Engineer: How does an antibody grip a site where oily side chains sit among arginines and exposed backbone? The target is a DUF397 domain-containing protein from Micromonosporaceae, and the binder is an Fv.

Target: MSEKETGRRWVTAQACESAHCVEVCFDGPSVLVRNSQEPDGPWLTFDREEWRVFCAAVATGEFRD

Starting binder: VH: EVHLLESGGNLVQPGGSLRLSCAASGFTLSDNDMSWVRQAPGKGLEWVSGVIGILGLRDYADAVKGRFTITRDNSKNTLYLQMNSLRAEDTAIYYCAKEELTFDDLTLDSWGQGTLVTVSS VL: DIQMTQSPSSLSASVGDRVTITCQASQDIYKFLAWYQQKPGKAPELRIYDASKLHTGVPSRFSGSGSGTDFTFTISSLQPEDIATYYCQQNGYSPLTFGPGTKVDIK

Analyst: It has to cover the oily surface while satisfying the polar groups. All structures and binding outcomes here are computed, not measured. Binder residues are marked HC (heavy chain) or LC (light chain), numbered sequentially along each; unmarked residues are the target's.

Initially, HC CDR2 touches V11, V24, F26 and the helix bearing W51, and pairs with the backbone of T12 and Q14. HC D59 and HC D62 form salt bridges with R9, while the LC covers G28 and P29.

Engineer: Could two HC swaps, L to F at position 55 and R to I at position 58, tighten the hold?

Analyst: Yes, a tighter hold is predicted, and this becomes the reference. HC L55 reached only W51, whereas the phenyl ring also meets F54, C55 and V58, plausibly filling a hydrophobic patch. HC I58 keeps the arginine's T12 backbone bond and Q14 contact. Neither swap is isolated.

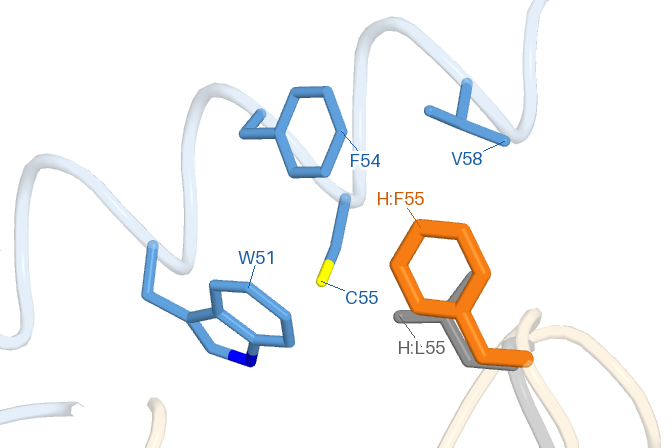
HC L to F at position 55 beside W51, F54, C55 and V58, with old side chains gray, new ones orange and target residues blue. These views use one predicted model apiece and draw its polar contacts as dashes; the text goes by what most predictions agree on, which may be fewer bonds.

Engineer: Is the interface damaged by HC T to D at position 28, F to L at position 55 and L to F at position 57?

Analyst: Yes, predicted binding suffers. HC L55 gives up F54 and V58. HC F57, also in CDR2, gains A13 and W51 but loses F26, so moving the ring seems a poor trade. HC position 28, in CDR1, makes no lasting contact either way.

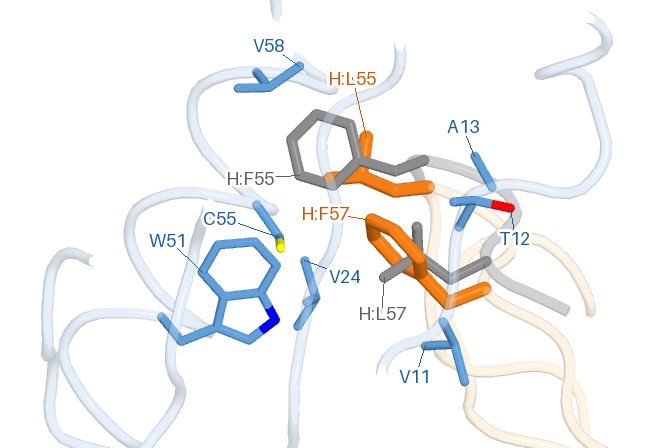
HC L to F at position 57 and F to L at position 55, with V11, V24, W51 and V58.

Engineer: Is HC D to Y at position 104 with LC P to L at position 95 a downgrade?

Analyst: No, a predicted lateral move, so the reference stays. In HC CDR3, the aspartate grazed R52 and the tyrosine reaches F26. LC L95 meets R9 as proline did. HC L57 loses F26 and HC I54 loses C55, perhaps cancelling any gain.

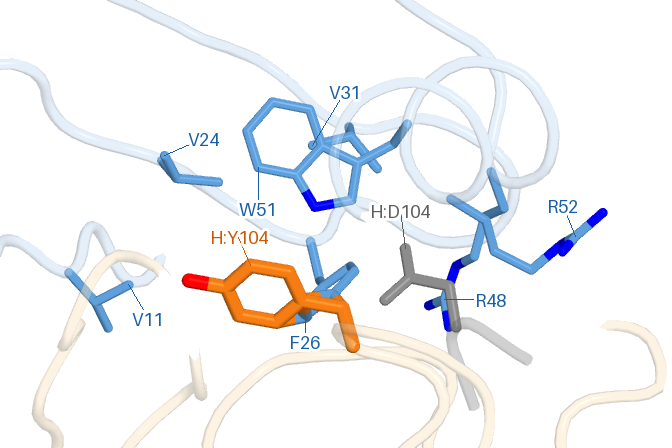
HC D to Y at position 104 near F26, R48, W51 and R52.

Engineer: Could HC I to Y at position 54, L to S at position 57 and D to E at position 59 strengthen the grip?

Analyst: No, the predicted grip is far looser, with no reliable placement to inspect. In the reference, HC I54 covers C55, V58 and A59, HC L57 covers V11, T12, V24 and F26, and HC D59 pairs with R9. Small, polar serine may leave that oily surface bare, but any of these swaps could contribute.

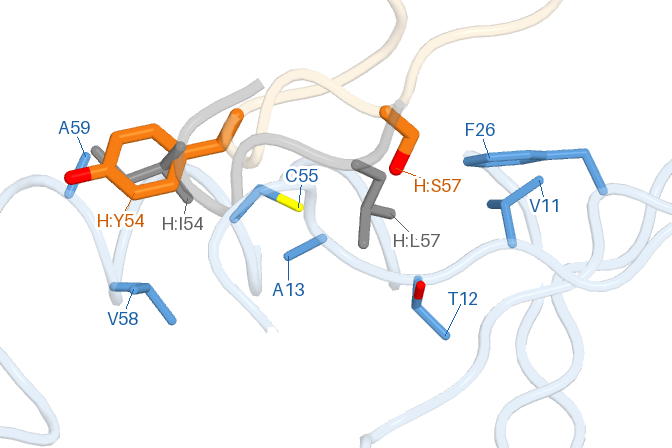
HC L to S at position 57 and I to Y at position 54, with V11, F26, C55, V58 and A59.

Engineer: Does HC D to S at position 105 with LC G to I at position 92 harm the interface?

Analyst: Yes, binding is expected to suffer. LC G92, in CDR3, bonded to the backbone of G28. Isoleucine keeps a backbone bond to R48 and touches G28 and P29, but that pairing disappears, and LC Y30 and LC F32 lose G28. Glycine probably permits a closer approach. HC S105 also drops a faint R48 contact.

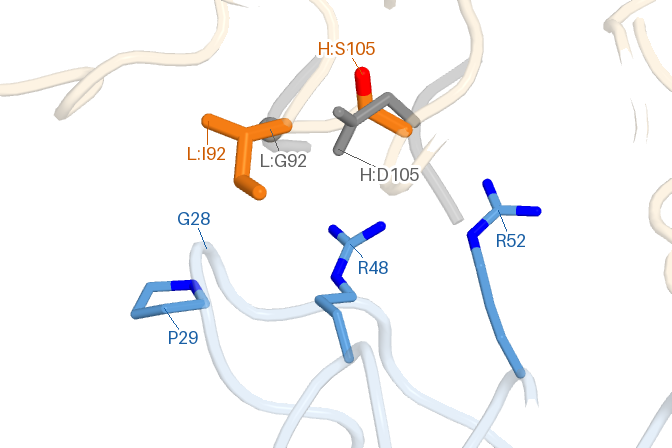
LC G to I at position 92 and HC D to S at position 105, with G28, P29, R48 and R52.

Engineer: Should we count HC I to M at position 52, HC L to W at position 101 and LC S to L at position 94 as a downgrade?

Analyst: No, a predicted upgrade, and the new reference. LC position 94 moves from R9 to F26, a natural partner for leucine, while HC position 52 eases off F26. HC W101 only skims R52, like its predecessor. The new leucine is a plausible contributor, though credit cannot be separated.

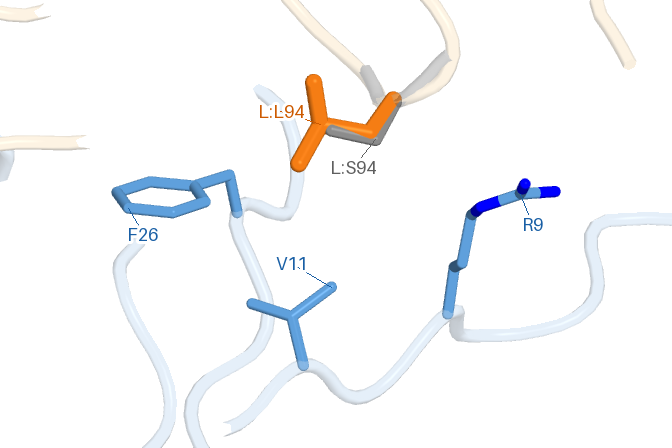
LC S to L at position 94 with R9, V11 and F26.

Engineer: Could HC L to I at position 57, HC D to Y at position 59 and LC F to H at position 32 give a tighter hold?

Analyst: No, a far looser one is predicted, and the binder's position is uncertain. Tyrosine cannot reproduce the salt bridge to R9, isoleucine branches differently from the leucine against V24 and F26, and histidine puts a more polar ring where LC F32 met G28 and P29. Which matters most is unresolved.

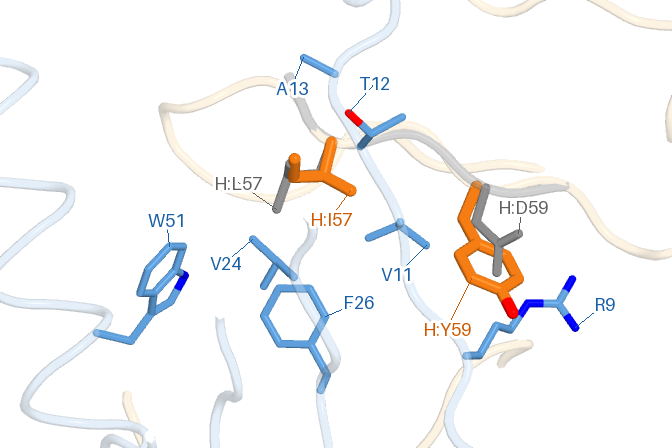
HC L to I at position 57 and D to Y at position 59, overlaid on the earlier pose near R9, V11, V24 and F26.

Engineer: Is there damage from HC D to I at position 31, HC D to I at position 105 and LC N to L at position 91?

Analyst: No, predicted binding benefits, and all three enter the reference. HC D105 only brushed R48, but isoleucine rests against F26 and R52, possibly using the arginine's hydrocarbon stem. HC position 31 still grazes A59, and LC position 91 keeps its backbone bond to R48. The contacts point toward HC I105 without isolating it.

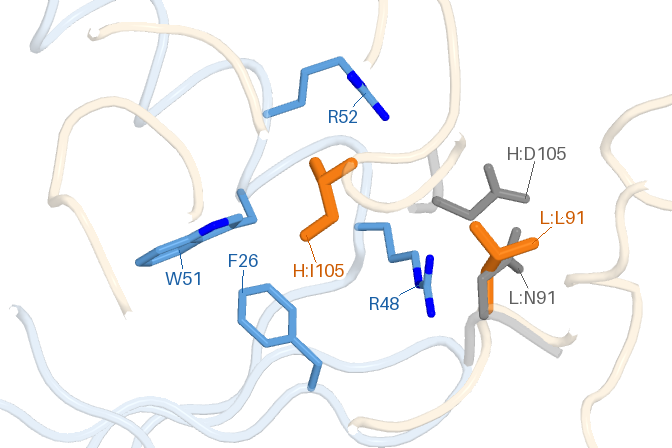
HC D to I at position 105 and LC N to L at position 91, with F26, R48, W51 and R52.

Engineer: Are HC L to D at position 57, I to V at position 58 and F to W at position 103 a step down?

Analyst: Yes, a large predicted downgrade. HC D57 retains V11 but loses T12, V24 and F26, as might be expected of a charge on oily surface. HC V58 preserves the T12 bond, and HC position 103 still only skims R52, making the aspartate the main suspect.

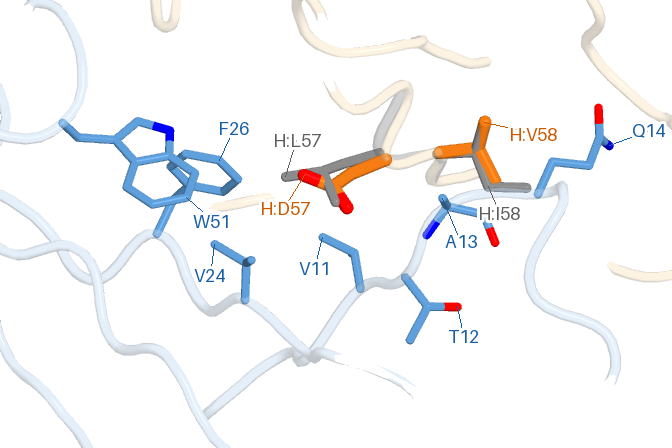
HC L to D at position 57 and I to V at position 58, with V11, T12, Q14, V24 and F26.

Engineer: Could HC I to R at position 58, D to K at position 104 and L to Y at position 106 improve the grip?

Analyst: No, it is predicted to loosen. HC R58 adds a hydrogen bond to Q14 and HC Y106 leans more firmly on R48, while HC K104 loses slight contacts with R48 and R52. These contacts do not readily explain the decline.

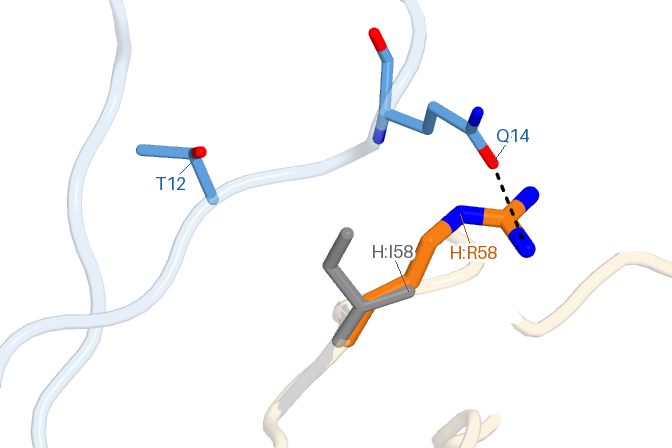
HC I to R at position 58 beside T12 and Q14.

Engineer: Do HC F to Y at position 55, LC F to I at position 32 and LC L to W at position 91 hurt the interface?

Analyst: Yes, modelled binding suffers. HC Y55 leaves the helix patch for A13 and V22, hydrogen bonding to T12 and the V22 backbone. Its hydroxyl may be drawing the ring toward polar partners. LC I32 also loses R48, while LC W91 keeps the backbone bond there.

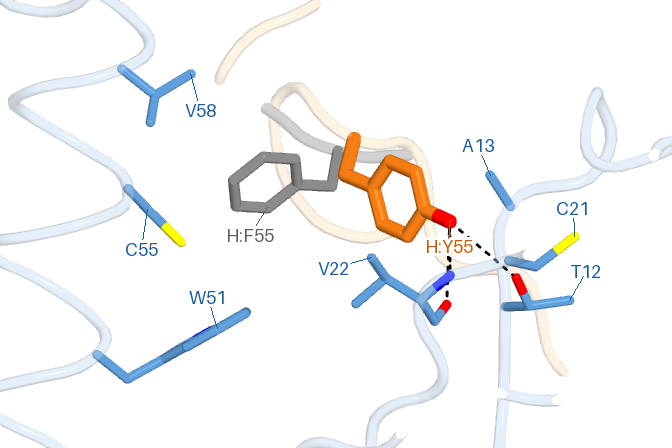
HC F to Y at position 55 with T12, A13, V22, W51, C55 and V58.

Engineer: Would HC I to F at position 54, HC E to D at position 100 and LC Y to I at position 93 be a downgrade?

Analyst: Yes, a large one in the prediction. HC F54 keeps V58 and A59 but loses C55. LC Y93 lay against D27 and G28, which isoleucine only grazes. HC position 100 has no lasting contact in either form. Poorer fit at both the helix and the loop may add up.

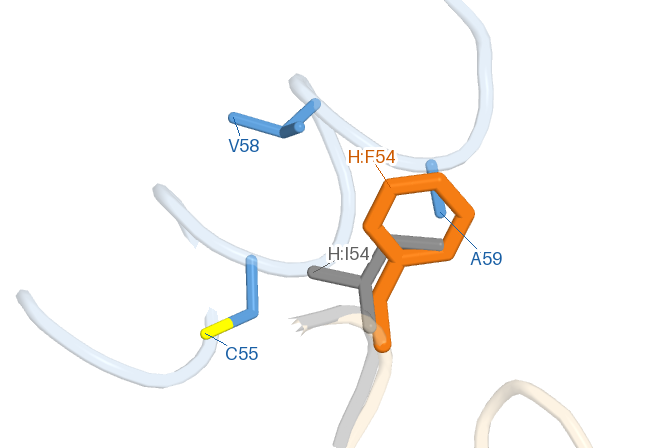
HC I to F at position 54 beside C55, V58 and A59.

Engineer: Could HC I to E at position 54, HC F to L at position 55 and LC P to S at position 95 tighten the hold?

Analyst: No, the computed hold is looser. HC E54 loses C55, HC L55 retains only W51, and LC S95 largely withdraws from R9. Thinner hydrophobic coverage of the helix is a likely cause.

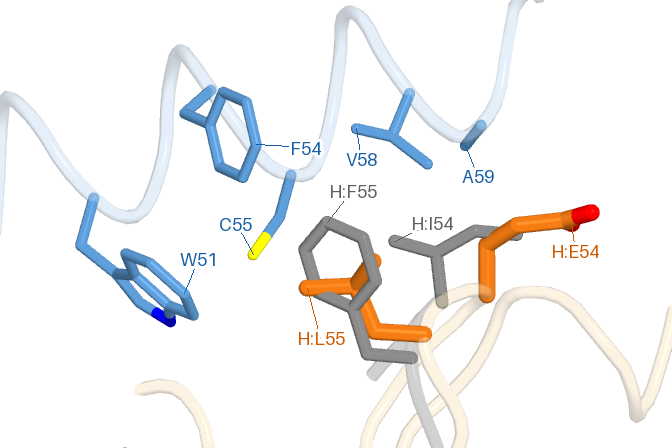
HC F to L at position 55 and I to E at position 54, with W51, F54, C55, V58 and A59.

Engineer: Is the interface damaged by HC F to D at position 103, HC D to K at position 104 and LC L to N at position 91?

Analyst: No, predicted binding holds, and the reference stays. HC K104 reaches E49, HC D103 drops a marginal R52 contact, and LC N91 only brushes R48 instead of bonding to it. These positions seem tolerant, although gains and losses could offset.

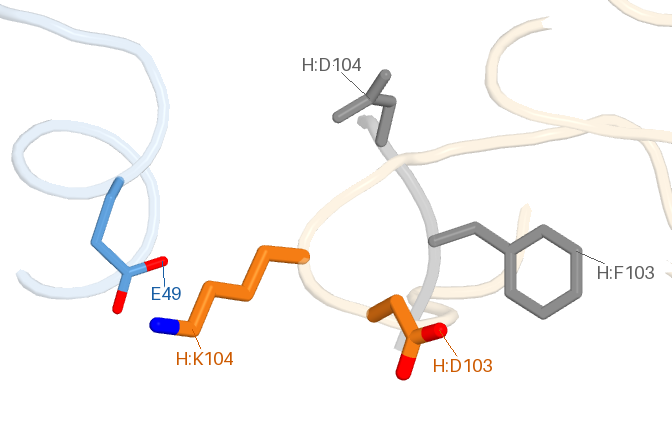
HC D to K at position 104 and F to D at position 103 near E49, with the old binder overlaid on the new pose.

Engineer: Is HC L to Y at position 57 with LC G to N at position 92 a step backward?

Analyst: Yes, a large predicted one, with no dependable binding arrangement. Tyrosine may crowd the leucine's space by V24 and F26, and asparagine may disturb the glycine's backbone pairing with G28. Either could be responsible.

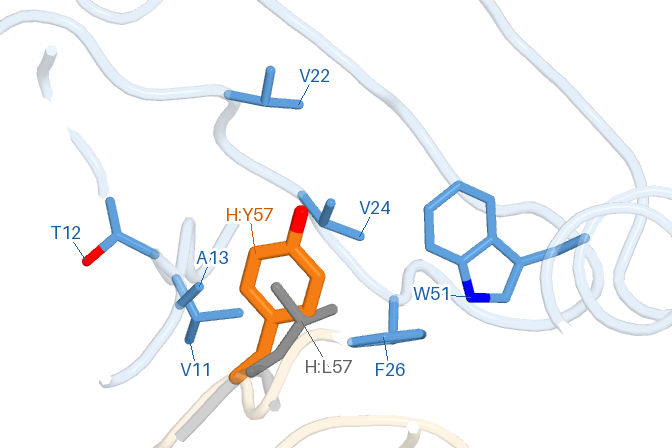
HC L to Y at position 57 among V11, A13, V24, F26 and W51.

Engineer: Could HC D to K at position 104 with LC Y to F at position 30 strengthen the hold?

Analyst: No, the predicted hold stays similar, so neither is kept. LC F30, in CDR1, covers G28 and P29 as tyrosine did, suggesting the hydroxyl is dispensable. HC K104 loses only glancing contacts with R48 and R52.

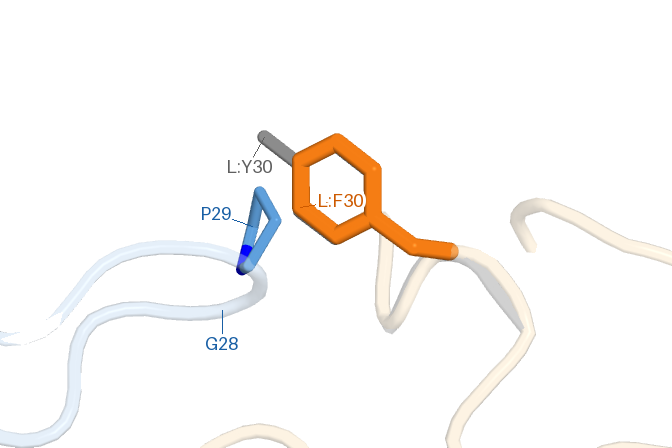
LC Y to F at position 30 against G28 and P29.

Engineer: Do HC F to W at position 55, HC D to P at position 104 and LC L to A at position 91 damage the interface?

Analyst: Yes, binding is predicted to suffer. HC W55 meets the same residues as phenylalanine, but neighboring HC I54 loses C55, perhaps through crowding. HC P104 reaches W51 and may constrain its loop. LC A91 keeps the R48 backbone bond. The cause is unclear.

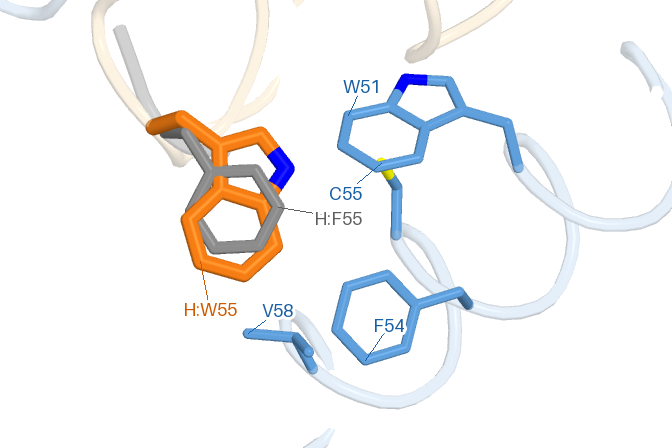
HC F to W at position 55 with W51, F54, C55 and V58.

Engineer: Which design is best overall?

Analyst: The standing reference, with HC I31, M52, F55, I58, W101 and I105, plus LC L91 and L94. Its predicted binding is far better than at the start, with moderate confidence in the interface.

Final binder: VH: EVHLLESGGNLVQPGGSLRLSCAASGFTLSINDMSWVRQAPGKGLEWVSGVMGIFGLIDYADAVKGRFTITRDNSKNTLYLQMNSLRAEDTAIYYCAKEEWTFDILTLDSWGQGTLVTVSS VL: DIQMTQSPSSLSASVGDRVTITCQASQDIYKFLAWYQQKPGKAPELRIYDASKLHTGVPSRFSGSGSGTDFTFTISSLQPEDIATYYCQQLGYLPLTFGPGTKVDIK

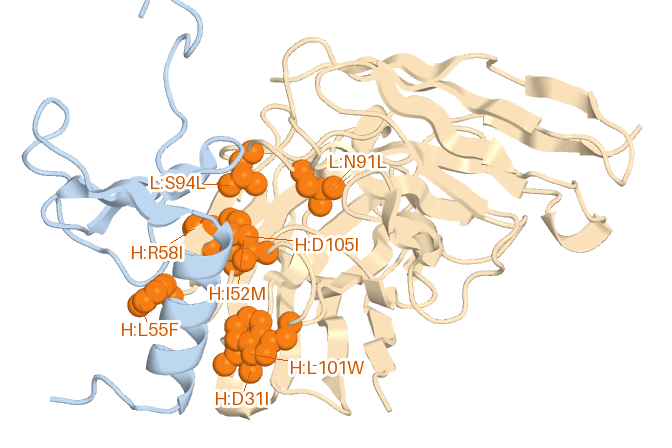
The final complex, with the target pale blue, the binder pale orange and changed side chains as orange spheres.

Engineer: What does this target want from a binder?

Analyst: The predictions favor a hydrophobic HC CDR2: isoleucine at position 54 and phenylalanine at 55 against the helix, and leucine at 57 against V11, V24 and F26. They favor aliphatic side chains around F26 at HC 105 and LC 94, and aromatic rings at LC 30, 32 and 93 along the D27 to P29 stretch.

The polar anchors to preserve are the backbone pairings of HC G56 with Q14, HC I58 with T12 and LC G92 with G28, plus HC D59 and HC D62 against R9. HC position 104 appears permissive.

Avoid charge or altered shape at HC 54 and 57, smaller, larger or more polar replacements for HC F55, and added bulk at LC 92. Every design with such a swap is predicted to bind worse, though always alongside other changes.